# Mutating a minibinder against a Paenibacillus DUF1934 protein

The starting design was a 63-residue minibinder, a long strand followed by two helices, set against a DUF1934 domain-containing protein from Paenibacillus. All structures and binding outcomes here were computed, not measured in experiments.

Target sequence: MQDGQENVLSTTGEAIIRGAQLFIRYEEREQGPQGEAQSVRTTLKIADHELKLIRHGAIESEQTFQAGRRLPGFYRSPYMQFNLSTDTRKLDIIRKGRSLQVSWEYGLYVYEELSGQFALSLHIQEEPTC

Starting design: MRVYIQLTPTPLAASSGASEEEREGIEKFAQRLANNRIPEDITEEDMASVVEILRERAERRRR

Structure prediction before any mutation:
Amino acid sequence: MQDGQENVLSTTGEAIIRGAQLFIRYEEREQGPQGEAQSVRTTLKIADHELKLIRHGAIESEQTFQAGRRLPGFYRSPYMQFNLSTDTRKLDIIRKGRSLQVSWEYGLYVYEELSGQFALSLHIQEEPTC
Amino acid sequence: MRVYIQLTPTPLAASSGASEEEREGIEKFAQRLANNRIPEDITEEDMASVVEILRERAERRRR
Repeated sequence: MQDGQENVLSTTGEAIIRGAQLFIRYEEREQGPQGEAQSVRTTLKIADHELKLIRHGAIESEQTFQAGRRLPGFYRSPYMQFNLSTDTRKLDIIRKGRSLQVSWEYGLYVYEELSGQFALSLHIQEEPTC
Repeated sequence: MRVYIQLTPTPLAASSGASEEEREGIEKFAQRLANNRIPEDITEEDMASVVEILRERAERRRR
């Protein structure tokens, strides 16, 4: 088994700058209960001190991350829906030329129960256009 | 504009205190919600099972 590569998402997508916000959008393939192809579009909304993770399509969800804050979110699908919250300990955003590095740590709560704690590293690299 | 995206989750050393299998399910659930998870490893049915576990824990805590 590969150590650091098993859970890494690597994909391409589109980035759009609107005012002080950067929107990163990519699609994820889902497989329904009967093997049918379904898609989920993920949008990362990155601002100076906030990261928001939004999913639309077969699943709709929102999670918001701000350092030192516990913020509400939700998950909704045809099978279930529930509220959640994310308690973010740190959020670091570093810009280097045509790349962006975002790191954050948070705890995920559902029904006031801590379900897990995670550290995430996001690297975004602009693709050459020529 | 087009971009390459690489997202790397690293679980922090936190234990939820139940069985090893239950803990693993909850961790995959949380990764699914937060960052884009392992698509082959967790289904909507698995997600619903974790939500029920968390609901039961919350009810026991309130008593």

The binder's strand ran between two target strands, making backbone hydrogen bonds along L9 to A15 on one side and Q117 to E127 on the other. From the first helix, binder F29 and L33 met a hydrophobic patch formed by target Y75, F82, L108 and V110. The second helix lay across target Y79, M80, Y111 and E113.

## Trial 1: A to S at position 34

This first-helix mutation was predicted to be harmless. Alanine had only grazed target L53, Q63 and Y106, while the similarly small serine rested against target F118. With no advantage, it was left out of the working design, the best sequence so far.

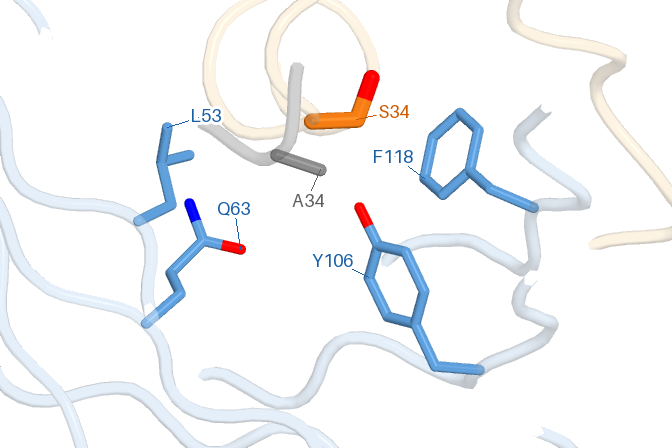
A to S at position 34, with the old side chain gray, the new one orange, and target L53, Q63, Y106 and F118 blue. Here and below, any dashes link polar atoms that lie close in one sampled model; only those that persist from model to model count as bonds in the text.

## Trial 2: Q to E at position 6

Predicted binding was essentially unchanged, and glutamine stayed. Both residues touched target V8 and paired with the backbone of target H123, a strand interaction that does not require a particular side-chain charge.

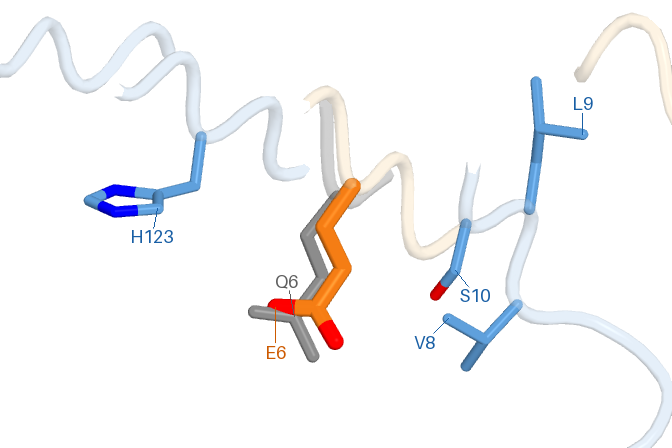
Q to E at position 6, near target V8 and H123.

## Trial 3: E to F at position 27

Phenylalanine in the first helix was predicted to be tolerated. It settled against target F118, where glutamate had only brushed target S115 and F118. The aromatic contact brought no clear benefit and was not retained.

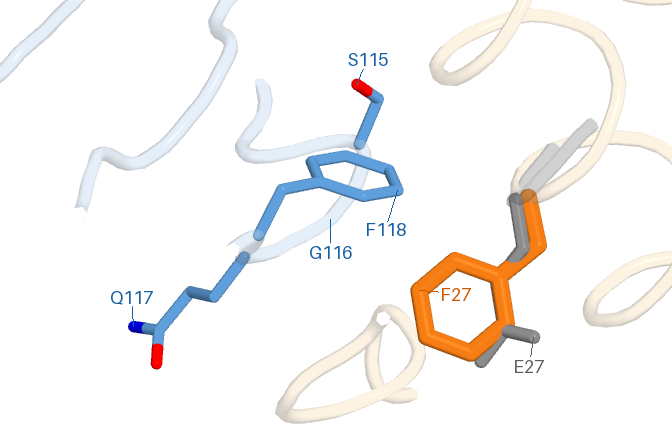
E to F at position 27, beside target S115 through F118.

## Trial 4: L to Q at position 12, A to V at 34, V to M at 51, R to E at 57

This combination was predicted to impair binding and was dropped. Previously, binder L12 had lain against target Q117 through A119, binder V51 against target F82 and Y111, and binder R57 against target E113. The mutant could not be placed reliably, so lost hydrophobic contact, crowding at 34 or 51, and repulsion from target E113 remain conjectures.

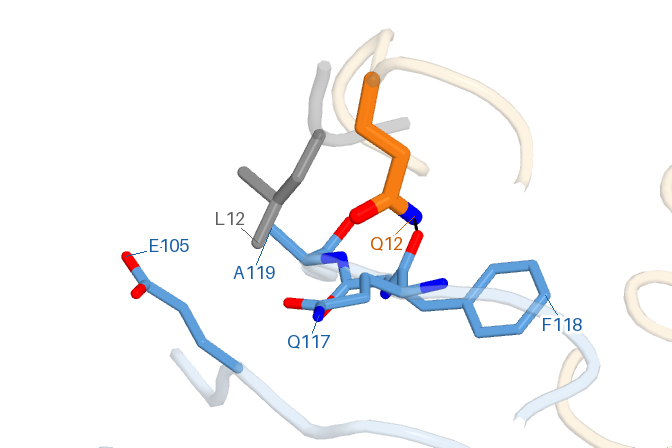
L to Q at position 12, with target E105, Q117, F118 and A119.

## Trial 5: Y to F at position 4, Q to N at 6, L to Y at 12, I to V at 38

Together these were computed to be neutral, and none was kept. Removing the hydroxyl at 4 cost a hydrogen bond to target E127, and the shorter residues at 6 and 38 withdrew from target V8 and N7, respectively. Tyrosine at 12 kept leucine's neighbors but lost the backbone bond to target Q117. Gains elsewhere, including a hydrogen bond from binder S15 to target L114, may have compensated.

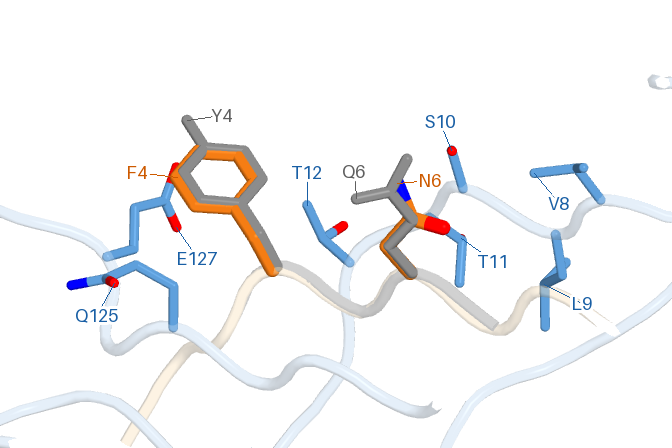
Y to F at position 4 and Q to N at position 6, with target V8, T12, Q125 and E127.

## Trial 6: Q to E at position 6, T to A at 10, A to F at 34, R to Y at 61

Predicted binding was weaker, and the set was discarded. Binder T10 had paired with the backbone of target A119, and binder R61 had formed a salt bridge with target E113. Tyrosine cannot replace that charge, and phenylalanine may have been too large at 34, but the modelled complex was too uncertain to assign blame.

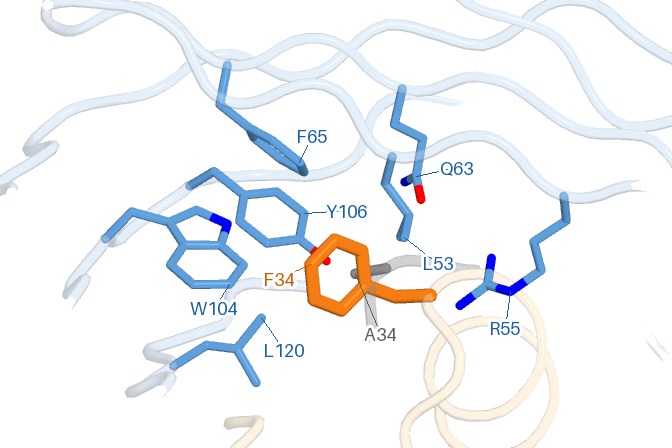
A to F at position 34, among target L53, Q63, F65, W104 and Y106.

## Trial 7: P to L at position 11

Leucine was predicted to improve binding and entered the working design. Proline had made only glancing contact with target Q117 and F118, whereas leucine leaned on the F118 ring. Binder A13 and S15 also gained backbone bonds to target Q117 and S115. Proline suits strands poorly, so its removal plausibly let the pairing extend.

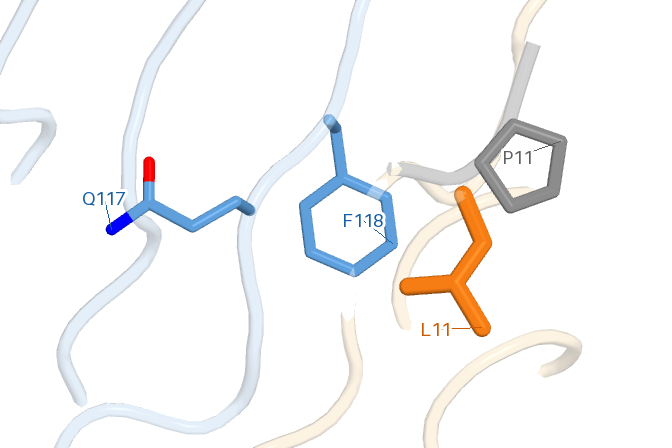
P to L at position 11, beside target Q117 and F118.

## Trial 8: A to S at position 58

This second-helix mutation made little difference to predicted binding, so alanine remained. Serine preserved the contacts with target Y111 and E113 and added hydrogen bonds to them. At an exposed site, such bonds may merely replace those made with water.

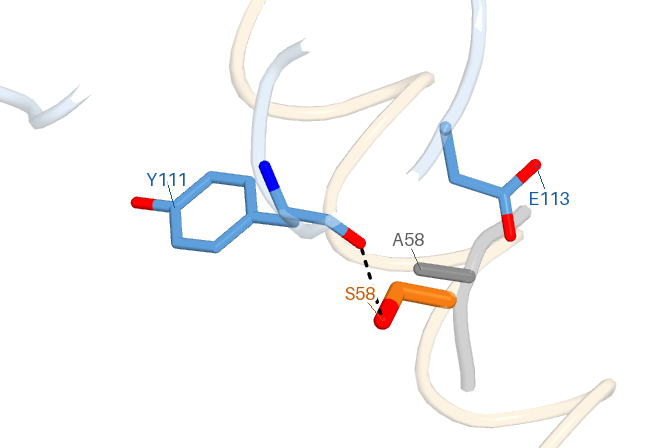
A to S at position 58, with target Y111 and E113.

## Trial 9: A to G at position 13, S to P at 16, E to P at 44, V to A at 51

The group was computed to be favorable, and all four were carried forward. Glycine at 13 lost the backbone bond to target Q117, and position 16 had no persistent contact before or after. Proline at 44 stayed against target Y79 but gave up hydrogen bonds to target Y75 and S77. Alanine at 51 kept target F82 and released Y111.

Meanwhile, binder A30 gained contact with target S115, and binder A34 with target Q63 and F118. The helices may have seated better, or the prolines may have stiffened the backbone, but no single mutation can be credited.

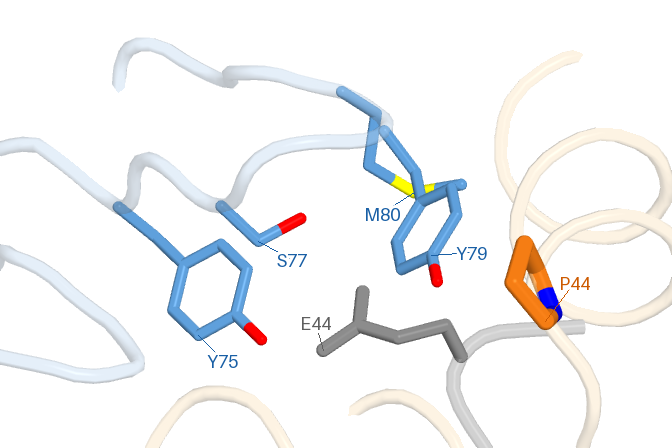
E to P at position 44, near target Y75, S77, Y79 and M80.

## Trial 10: M to A at position 47

This truncation was predicted to be very damaging and was rejected. Methionine had spanned target Y75 and M80, while alanine reached only M80. Binder L33 and A34 also lost backbone bonds to target Q63, suggesting that the long hydrophobic side chain helped seat both helices.

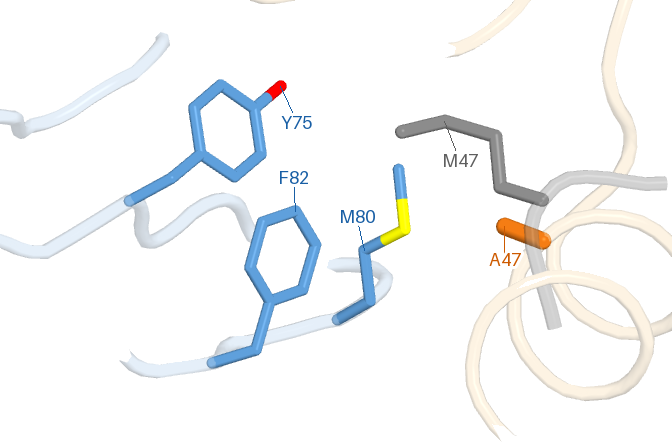
M to A at position 47, facing target Y75, M80 and F82.

## Trial 11: P to Q at position 9

Glutamine was predicted to be tolerated but was not adopted. It kept proline's contact with target L120, reached target F118 and formed a backbone bond to target N7. Here, additional strand pairing gave no net predicted gain.

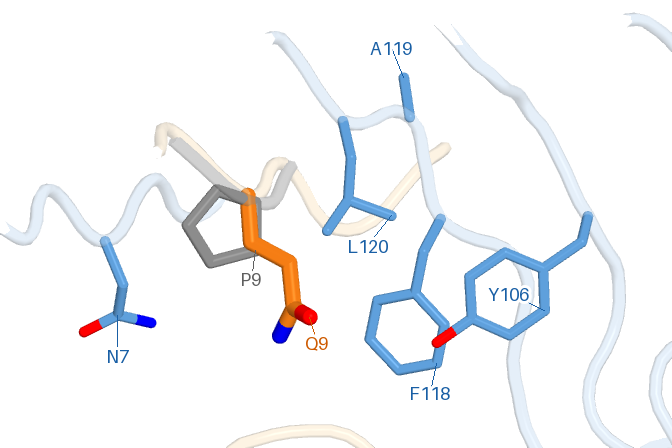
P to Q at position 9, with target N7, F118 and L120.

## Trial 12: N to P at position 36

This loop mutation was predicted to be helpful and joined the working design. By this stage asparagine had no lasting target contact. Proline lay against target E30 and R55, and binder I38 regained target N7. The rigid ring may have organized the loop, outweighing the loss of backbone bonds to target Q63.

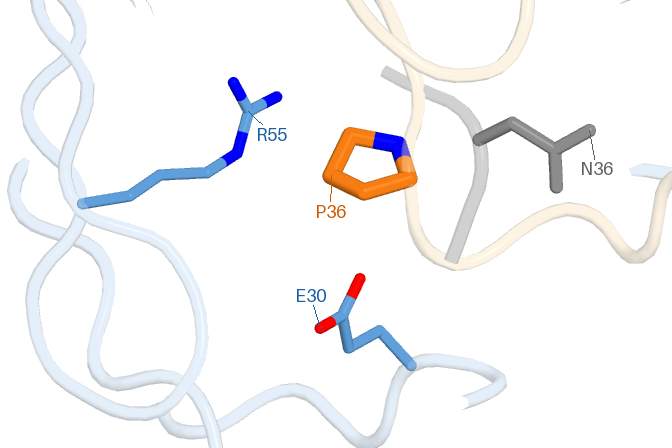
N to P at position 36, beside target E30 and R55.

## Trial 13: Q to E at position 6

In the updated working design, glutamate was again predicted to be harmless and again left out. The contact with target V8 and backbone pairing with target H123 both persisted.

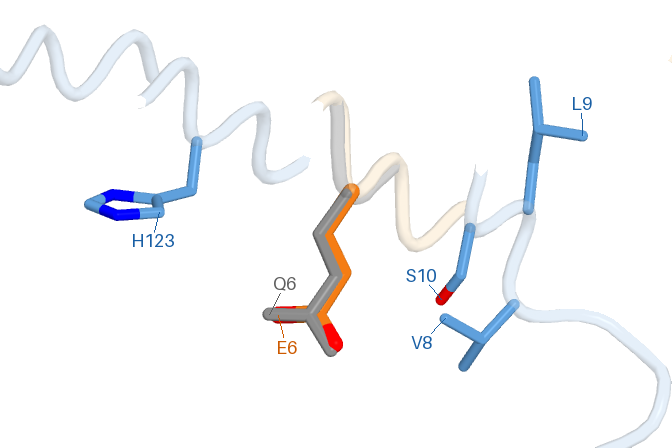
Q to E at position 6, alongside target V8, L9, S10 and H123.

## Trial 14: S to A at position 15

Predicted binding was much weaker, so serine stayed. Alanine still touched target S115, but lost the backbone pairing with it and serine's hydrogen bond to the backbone of target L114. The hydroxyl probably anchored the loop just beyond the binder's strand.

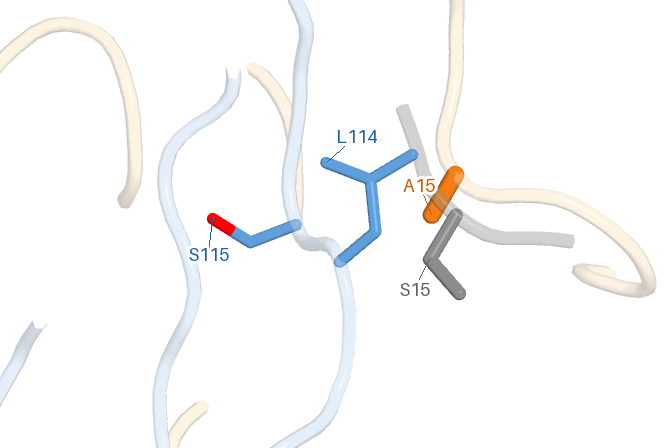
S to A at position 15, next to target L114 and S115.

## Trial 15: L to I at position 7, I to F at 38, R to Q at 55, A to S at 58

This set was computed to be strongly unfavorable and was dropped. Isoleucine at 7 kept its backbone pairing but exchanged target L120 for target L9 and Y26. Positions 38 and 55 still touched target N7 and Y111, respectively, and serine at 58 made the bonds it had made when tolerated alone. Suspicion therefore falls on the other three, without distinguishing among them.

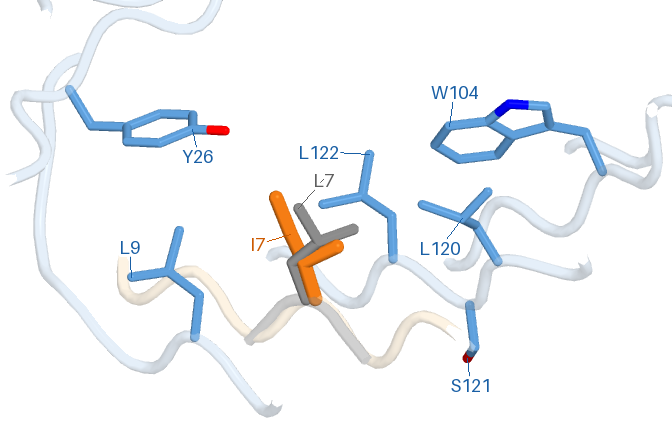
L to I at position 7, among target L9, Y26, L120 and L122.

## Trial 16: I to L at position 38

Leucine was predicted to be harmful and was not kept. Both isomers touched target N7, so the contacts offer no explanation. Since valine had been tolerated within a group, this loop may prefer a beta-branched residue.

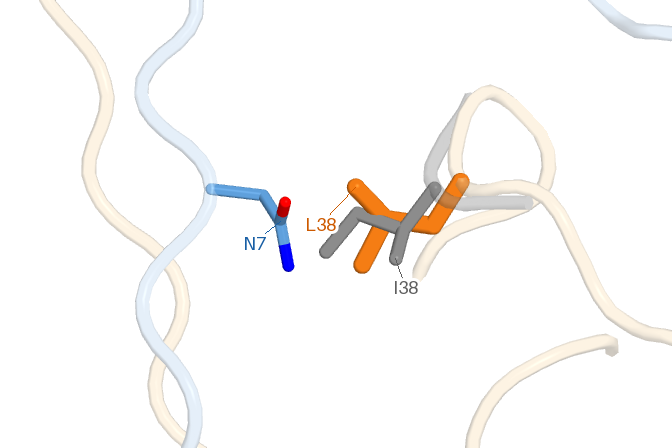
I to L at position 38, beside target N7.

## Trial 17: P to A at position 9

Alanine was predicted to impair binding severely, and proline remained. Like glutamine, alanine kept target L120 and gained a backbone bond to target N7. However, it did not reach target F118, and binder S15 loosened against target S115. Perhaps this position needs either proline's rigidity or a longer side chain.

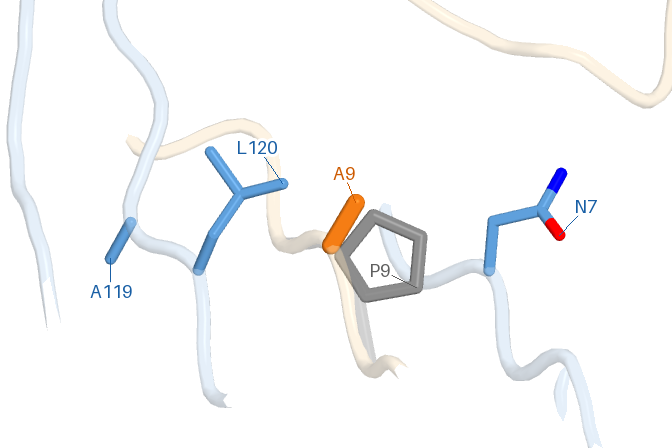
P to A at position 9, with target N7, A119 and L120.

## The final design

The best design was the one reached in trial 12, with far stronger predicted binding than the start and a confidently modelled interface. It carried P to L at position 11, A to G at 13, S to P at 16, N to P at 36, E to P at 44 and V to A at 51. In its final model, binder G13 did pair with target Q117.

Final sequence: MRVYIQLTPTLLGASPGASEEEREGIEKFAQRLANPRIPEDITPEDMASVAEILRERAERRRR

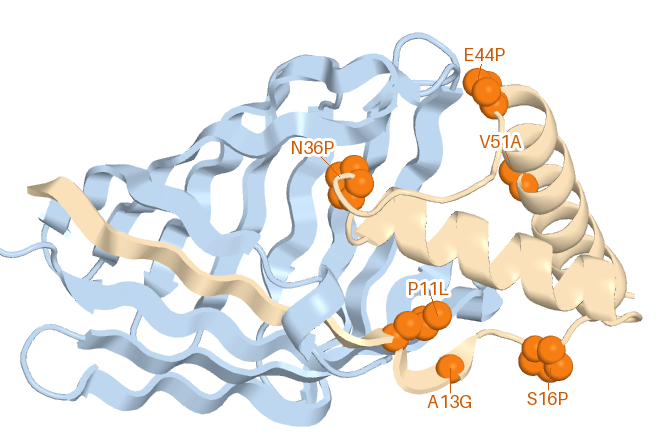
The final complex, with the target pale blue, the binder pale orange, and side chains that differ from the start as orange spheres.

## What this target wants

The predictions favor a long binder strand paired on both edges, with hydrophobic side chains at 3, 5 and 7, leucine at 11 against target F118, and serine at 15 bonding to the backbone of target L114. Beyond the strand, they favor proline at 36 and substantial hydrophobic residues at 29, 33 and 47 over the patch around target M80 and F82. Binder R61 retained its salt bridge to target E113, though it was never tested alone.

The predictions argue against alanine at 9, 15 or 47 and leucine at 38, and more tentatively against bulk at 34. The substitutions tested singly at 6, 27 and 58 were tolerated, but their extra charge or contacts did not strengthen predicted binding.